User: What is the starting design, and how does it sit on its target?
The target, an alphaproteobacterial response regulator: MPDPDHSGVTEMSAALRILIVEDEPLIAMDMEMMLQDAGHQVVGEATTVFEVKRLLSGPQPDLACVDMQLADGSSGIDACRAILGQWPDTVVVFITANPSMIPEDFAGGHGVIPKPFSQGGFLAAIEYLCQGITDPPPDMDVPSSLQATPAFARKWQDT
The starting minibinder: LEEYLEEFKELIRELKKRFPKAPEEFLEFYVKAFEFLVRKFRRDPEAVTEEYLERFLEKLREYAKEFGVEDAEEIFEPVAEFMRRFLREVSQ

In silico complex, binder last:
């Protein structure tokens, strides 16, 4: 029996350890608040590829939310490559106002969330990714707020 | 760094008294912003530079205008000074 105290709240499959790579401070603040309210743990934040690289000596996150435009001319594509180069099992979702600038292979990334995003849309995208990470395949349709990539589907292919 | 968070909440309580027409969600916005700044400093002190802080404050000031609060600038000034003092003291 589900606990009645949880019946009115979005239930997450599991808490994720999440890295935020975003140079706009209020967007990063909004993401962190939404993720924490949904029961996830934000384990790091970076605004540049250099800062991402400083974090790579630490523990692997489950998910990285990576903005395509970063500080100091840094690119979310380069951040994604650095993350997956060190942590091949980490899921990377891009966050961008301009999805057409992402390469066709997504640099190995697992999804795209367009900006601007609503709280509901962002959290639905995160829930879909969370299910794919922790208990695949996801038991929901891909939300309209997320473009899942072929790399994400491959994480739960029969092998 | 918990002592700074409590001192900041005291500042916000003082501002609530001084500006009783300011919506509570507007003042809580600043509490959330300072909590974020403290968490970022804990995770990566080298990333919270004076340059980062001034950019952060500029964005906070712009966002505060969207609330439409009459006394937004008078409230912003002590908030910004607190955050600047925080950085000076924790960076020593």
């Amino acid at each position: 029996m589900p606990d009645p105290d949880h019946s009115g709240v979005t239930e997450m499959s599991a808490a994720l350890r999440i890295l935020i790579v975003e140079d706009e401070p209020l967007i990063a603040m909004d993401m962190e608040m939404m993720l924490q309210d949904a029961g996830h743990q934000v384990v790091g934040e970076a605004t540049t590829v250099f800062e991402v690289k400083r974090l790579l000596s630490g523990p692997q996150p489950d998910l990285a939310c990576v903005d395509m435009q970063l500080a100091d001319g840094s690119s979310g594509i380069d951040a994604c490559r650095a993350i997956l180069g060190q942590w091949p099992d980490t899921v990377v979702v891009f966050i961008t106002a301009n999805p057409s600038m992402i390469p066709e292979d997504f640099a190995g990334g697992h999804g795209v969330i367009p900006k601007p995003f609503s709280q509901g849309g962002f959290l639905a995208a995160i829930e879909y990714l969370c299910q794919g990470i922790t208990d695949p395949p996801p038991d929901m349709d891909v939300p309209s707020s997320l473009q899942a990539t072929p790399a994400f589907a491959r994480k739960w292919q029969d092998t | 760094l918990e002592e700074y968070l409590e001192e900041f909440k005291e500042l916000i309580r003082e501002l609530k008294k001084r500006f009783p027409k300011a919506p509570e969600e507007f003042l809580e916005f600043y509490v959330k912003a300072f909590e974020f700044l403290v968490r970022k400093f804990r995770r990566d002190p080298e990333a919270v530079t004076e340059e980062y802080l001034e950019r952060f404050l500029e964005k906070l000031r712009e966002y505060a205008k969207e609330f439409g609060v009459e006394d937004a600038e008078e409230i912003f000034e002590p908030v910004a000074e607190f955050m600047r003092r925080f950085l000076r003291e924790v960076s020593q």

Reply: The structures and outcomes here are model predictions, untested by experiment. The binder's second helix lays F29, K32 and F36 against the target's helix around M29 and M33, while binder R39 and R43 pair with target E32. Binder loop residues D44 and E46 reach target R54, and the third helix covers target P25 and L26.

User: Binder R43 pairs with target E32 and E45 and hydrogen-bonds to the V42 backbone; binder Y63 rests on target L26. True or false: R43K+Y63F would cost some binding.

Reply: True, binding is predicted to drop, and no reliable pose emerges. Lysine offers fewer hydrogen bonds than arginine and phenylalanine lacks the hydroxyl, but either edit could be responsible.

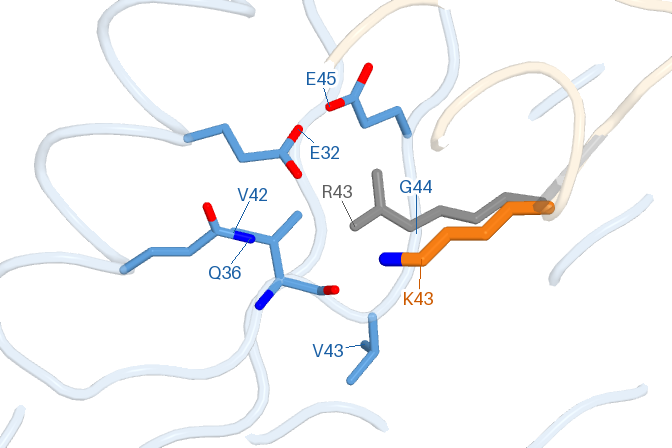
R43K overlaid on the earlier pose near target E32, V42 and E45, with the old side chain gray, the new orange and target residues blue. In every panel, a dashed line is a polar contact in that particular model; the text follows the consensus of the predictions, so the two can differ.

User: Does Y63R alone, at that contact with target L26, weaken or strengthen the association?

Reply: It strengthens it greatly in the model, and this mutant becomes the incumbent. Arginine still lies against L26 and adds a salt bridge to target D30, so it probably suits a spot where a greasy residue neighbours an acid. Binder K40 and A47 also pick up target E51.

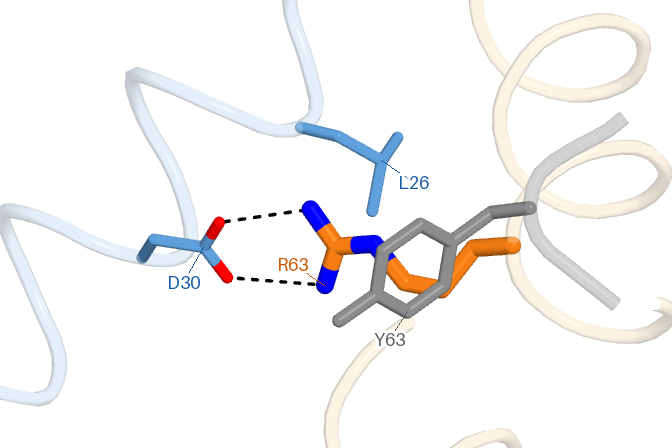
Y63R with target L26 and D30.

User: Binder F36 nestles among target A28, M29, E32 and E45. Characterise the effect of F36Y.

Reply: Very unfavourable: predicted binding suffers, and the model cannot place the binder with confidence. The site may have no room for an added hydroxyl.

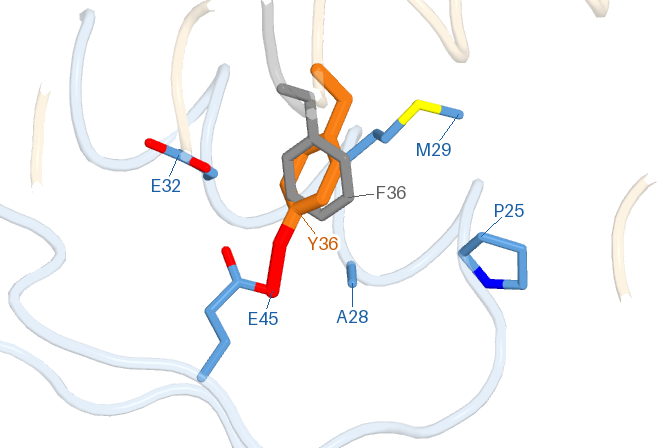
F36Y among target A28, M29, E32 and E45.

User: Binder D44 forms a salt bridge with target R54, close to target E51. Does D44E help or hurt?

Reply: It hurts badly, by prediction. The longer side chain leaves R54 and lies against target E45, acid beside acid, and the binder's K40 and A47 lose E51. Reach seems to matter as well as charge.

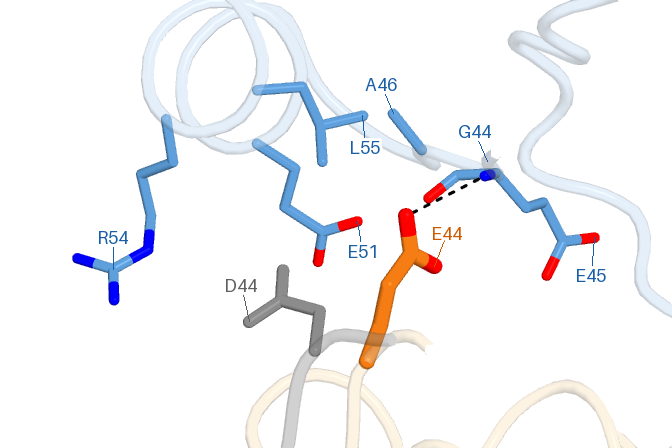
D44E near target E45, E51 and R54.

User: Binder K40 pairs with target E45 and E51, and D44 with target R54. Is binding preserved, improved or reduced following K40N+D44E?

Reply: Sharply reduced in the model. The binder docks differently, with N40 grazing target D30 and E44 hydrogen-bonding to the backbone of target Q119 and G120. Lost charge pairs may unmoor it, though D44E already does poorly alone.

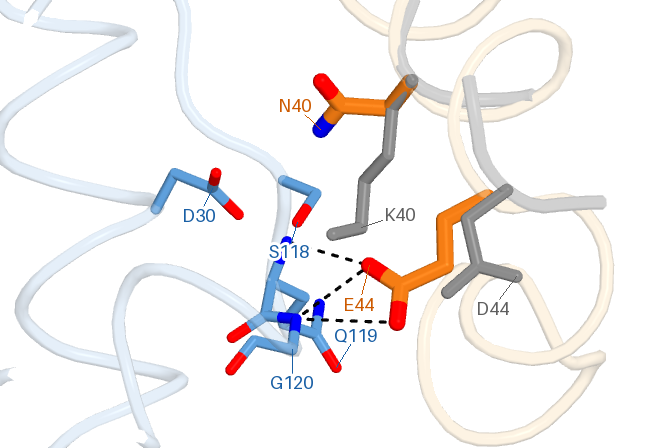
K40N+D44E near target D30, Q119 and G120, with the old binder overlaid on the new pose.

User: Binder K32 touches target M33, and binder A47 touches target E51. True or false: K32N+A47S would cost some binding.

Reply: False; it gains predicted binding and becomes the incumbent, keeping Y63R. N32 still meets M33, S47 only brushes target E51 and R54, and binder K40 loses its bridge to E51. These contacts do not explain the gain, and neither edit can be singled out.

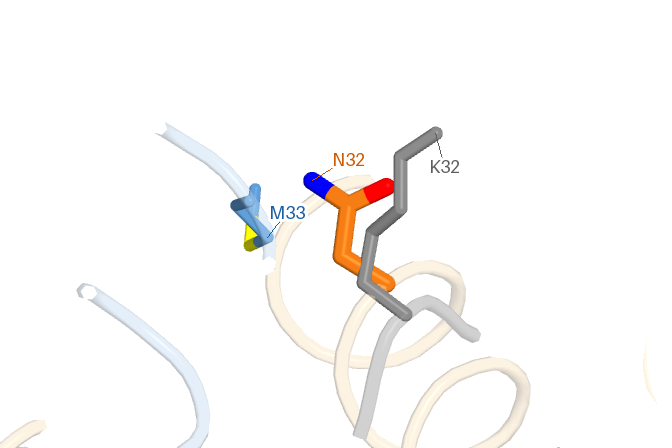
K32N beside target M33.

User: Binder F36 contacts target A28, M29 and E32, while binder F56 covers target P25 and L26. Does F36L+F56A weaken or strengthen the association?

Reply: It weakens it greatly in the prediction, leaving no trustworthy pose. Shrinking both aromatic side chains probably strips away too much nonpolar packing.

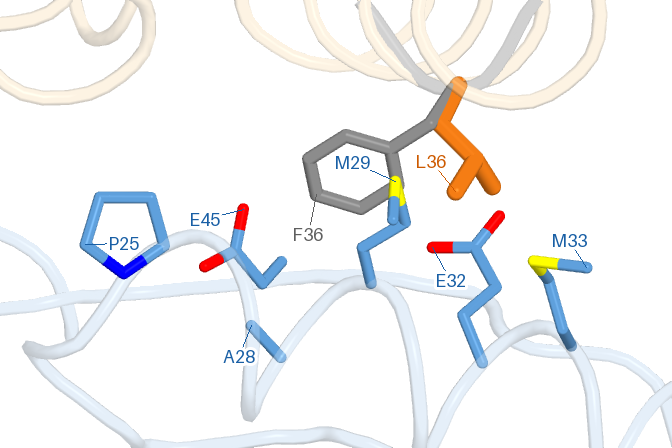
F36L overlaid on the earlier pose near target A28, M29 and E32.

User: Binder F56 sits on target P25 and L26; binder K59 touches L26 and pairs with target E24. Characterise the effect of F56M+K59E.

Reply: Favourable: computed binding improves, and both edits join the incumbent. M56 keeps P25, while E59 lies against P25 and L26 and hydrogen-bonds to the L26 backbone. An acid suits the exposed backbone amides at the start of a helix, which may outweigh repulsion from E24, though the methionine could also contribute.

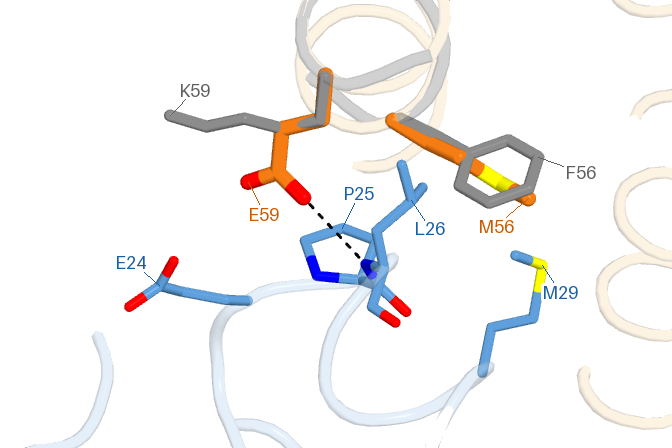
F56M+K59E with target E24, P25 and L26.

User: Binder F36 lies among target A28, M29, E32 and E45, and binder K40 now hydrogen-bonds to the E45 backbone. Does F36H+K40R help or hurt?

Reply: The model says it hurts. H36 hydrogen-bonds to E32 and keeps M29, but loses A28 and E45. R40 forms salt bridges with target E45 and E51, while binder R55 lets go of target D23. The new polar contacts may not repay those losses.

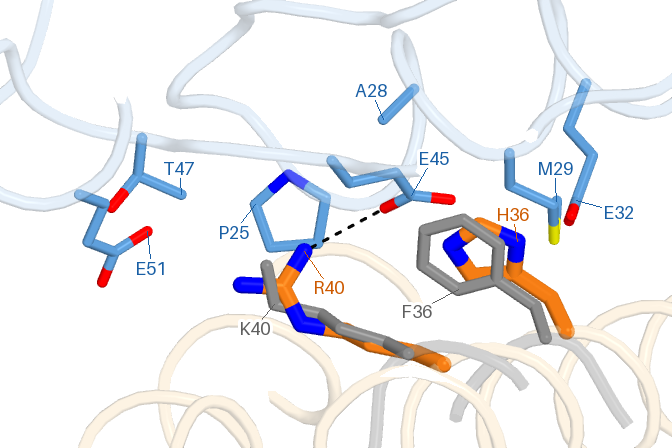
F36H+K40R near target M29, E32, E45 and E51.

User: Binder Y52 leans on target P25 and T47. Is binding preserved, improved or reduced following Y52I?

Reply: Much reduced, by prediction. Isoleucine scarcely reaches P25 and misses T47, and binder F29 and R43 lose packing too. The long, flat ring probably spans a gap that a short, branched side chain cannot.

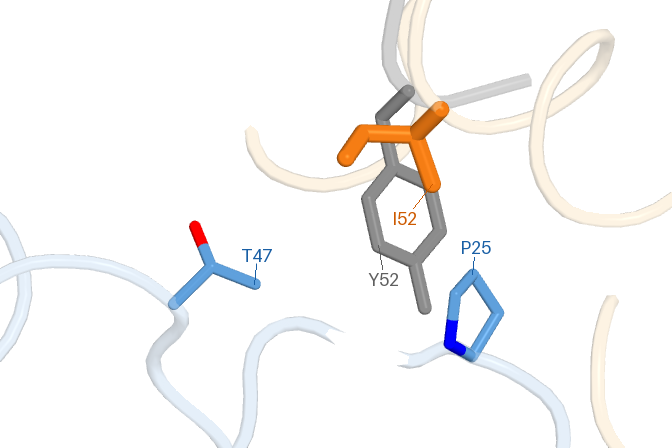
Y52I beside target P25 and T47.

User: Binder R63 lies on target L26 and pairs with target D30. True or false: R63N would cost some binding.

Reply: True, some modelled binding is lost. Asparagine makes no salt bridge and only skims L26, supporting the idea that this position benefits from length and positive charge.

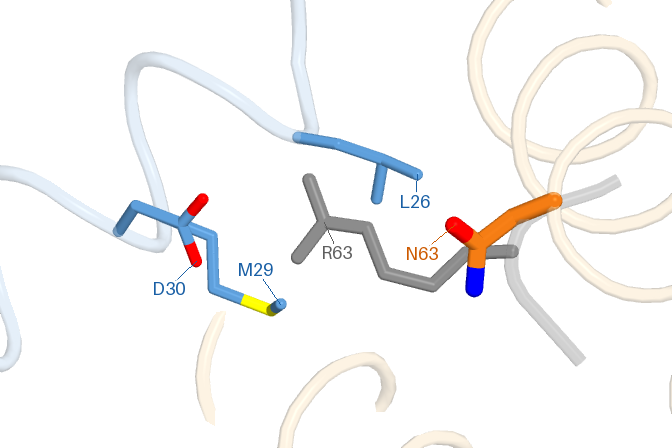
R63N near target L26 and D30.

User: Binder F36 occupies its site by target A28 and M29; binder R55 bonds to target D23 and rests on E24 and P25. Does F36L+R55N weaken or strengthen the association?

Reply: A large weakening is predicted, with no dependable pose. The pair removes a ring from one helix and a charged anchor from the other, and their shares cannot be separated here.

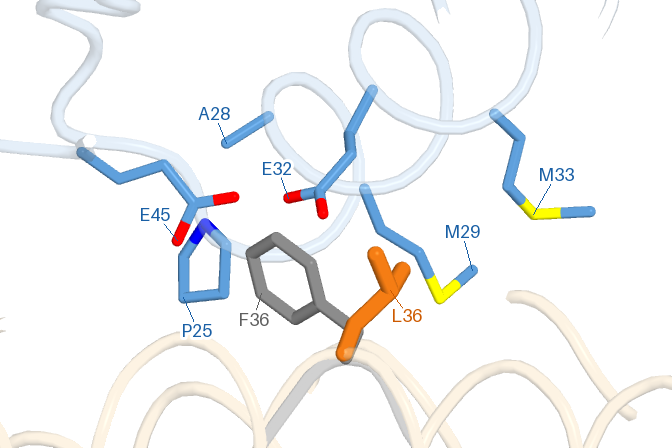
F36L overlaid on the earlier pose among target A28, M29, E32 and E45.

User: Binder E59 touches target P25 and L26 and bonds to the L26 backbone, near E24. Characterise the effect of E59Y.

Reply: Strongly unfavourable in the model, which finds no convincing placement. A bulky ring probably cannot reproduce the glutamate's backbone hydrogen bond.

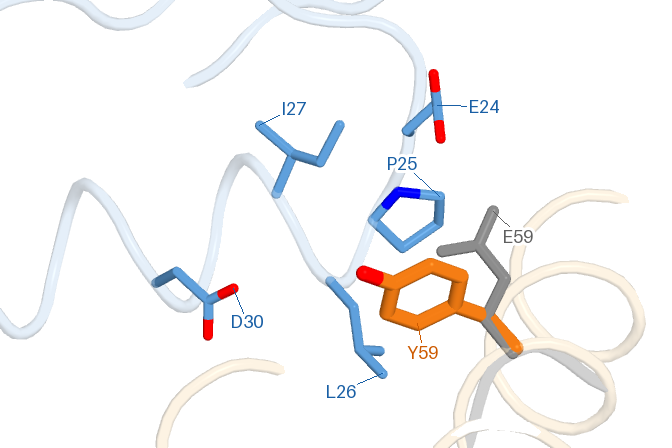
E59Y overlaid on the earlier pose near target E24, P25 and L26.

User: Does F36L alone, replacing the ring against target A28, M29, E32 and E45, help or hurt?

Reply: It hurts predicted binding severely. The binder slides, putting L36 on target M29, D30 and M33, and binder R39 trades target E32 for D37. Phenylalanine's shape appears to hold the helix in register, and this edit could by itself account for the poor showing of both pairs containing it.

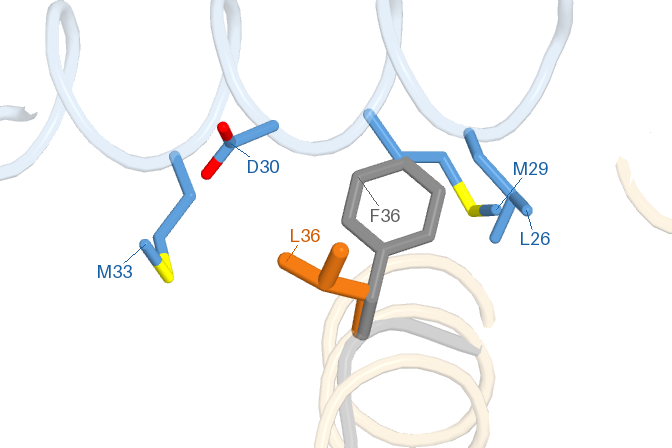
F36L near target M29, D30 and M33, with the old binder overlaid on the shifted pose.

User: Binder S47 brushes target E51 and R54, and binder E59 bonds to the backbone of target L26. Is binding preserved, improved or reduced following S47N+E59K?

Reply: Greatly reduced in the prediction, with the pose uncertain. Lysine cannot accept that hydrogen bond, but earlier designs dock with K59 alongside F56, so the context or S47N may matter too.

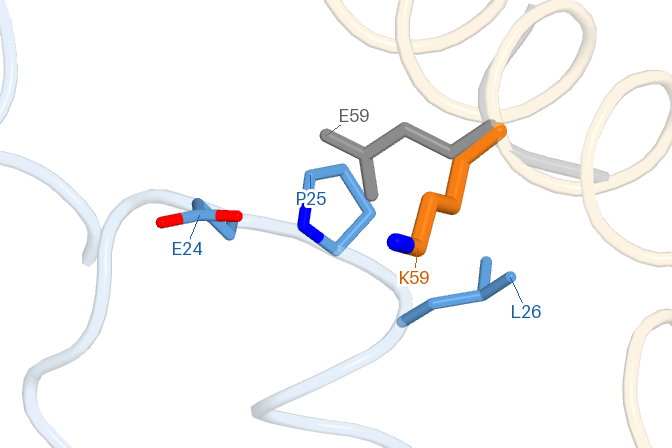
E59K overlaid on the earlier pose beside target E24, P25 and L26.

User: True or false: E59W, at the same contact with target P25 and L26, would cost some binding.

Reply: True, much of the computed binding is lost, and no pose is convincing. As with tyrosine, extra bulk seems a poor substitute for the backbone hydrogen bond.

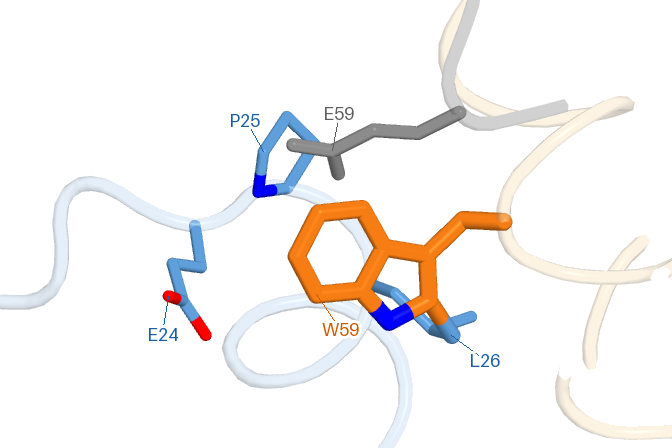
E59W beside target E24, P25 and L26.

User: Which design comes out best, and what does this target want from a binder?

Reply: The best carries K32N+A47S+F56M+K59E+Y63R. It is predicted to bind far better than the start, with a confidently modelled interface.
Its sequence: LEEYLEEFKELIRELKKRFPKAPEEFLEFYVNAFEFLVRKFRRDPESVTEEYLERMLEELRERAKEFGVEDAEEIFEPVAEFMRRFLREVSQ

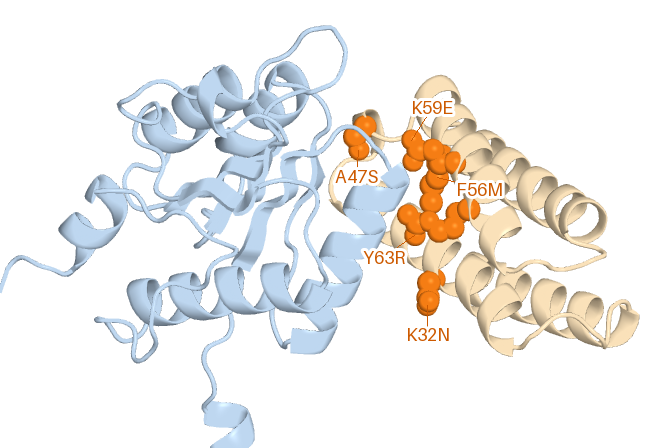
The final complex, with the target pale blue, the binder pale orange and side chains that differ from the start as orange spheres.

The predictions favor nonpolar packing ringed by well-placed charges. The binder needs phenylalanine at 36 against target A28 and M29, and does better with tyrosine than isoleucine at 52, over target P25 and T47. Binder F29, M56 and L60 complete the cover of target P25 and L26.

Around that core, they favor arginine at 63 for target D30, aspartate at 44 for target R54, and glutamate at 59, alongside M56, for the target's L26 backbone. Binder R39, R43 and R55 pair with target E32 or D23, though none is changed in isolation.

They argue against tyrosine or leucine at 36, a longer acid at 44, a short neutral side chain at 63, and bulky aromatics at 59.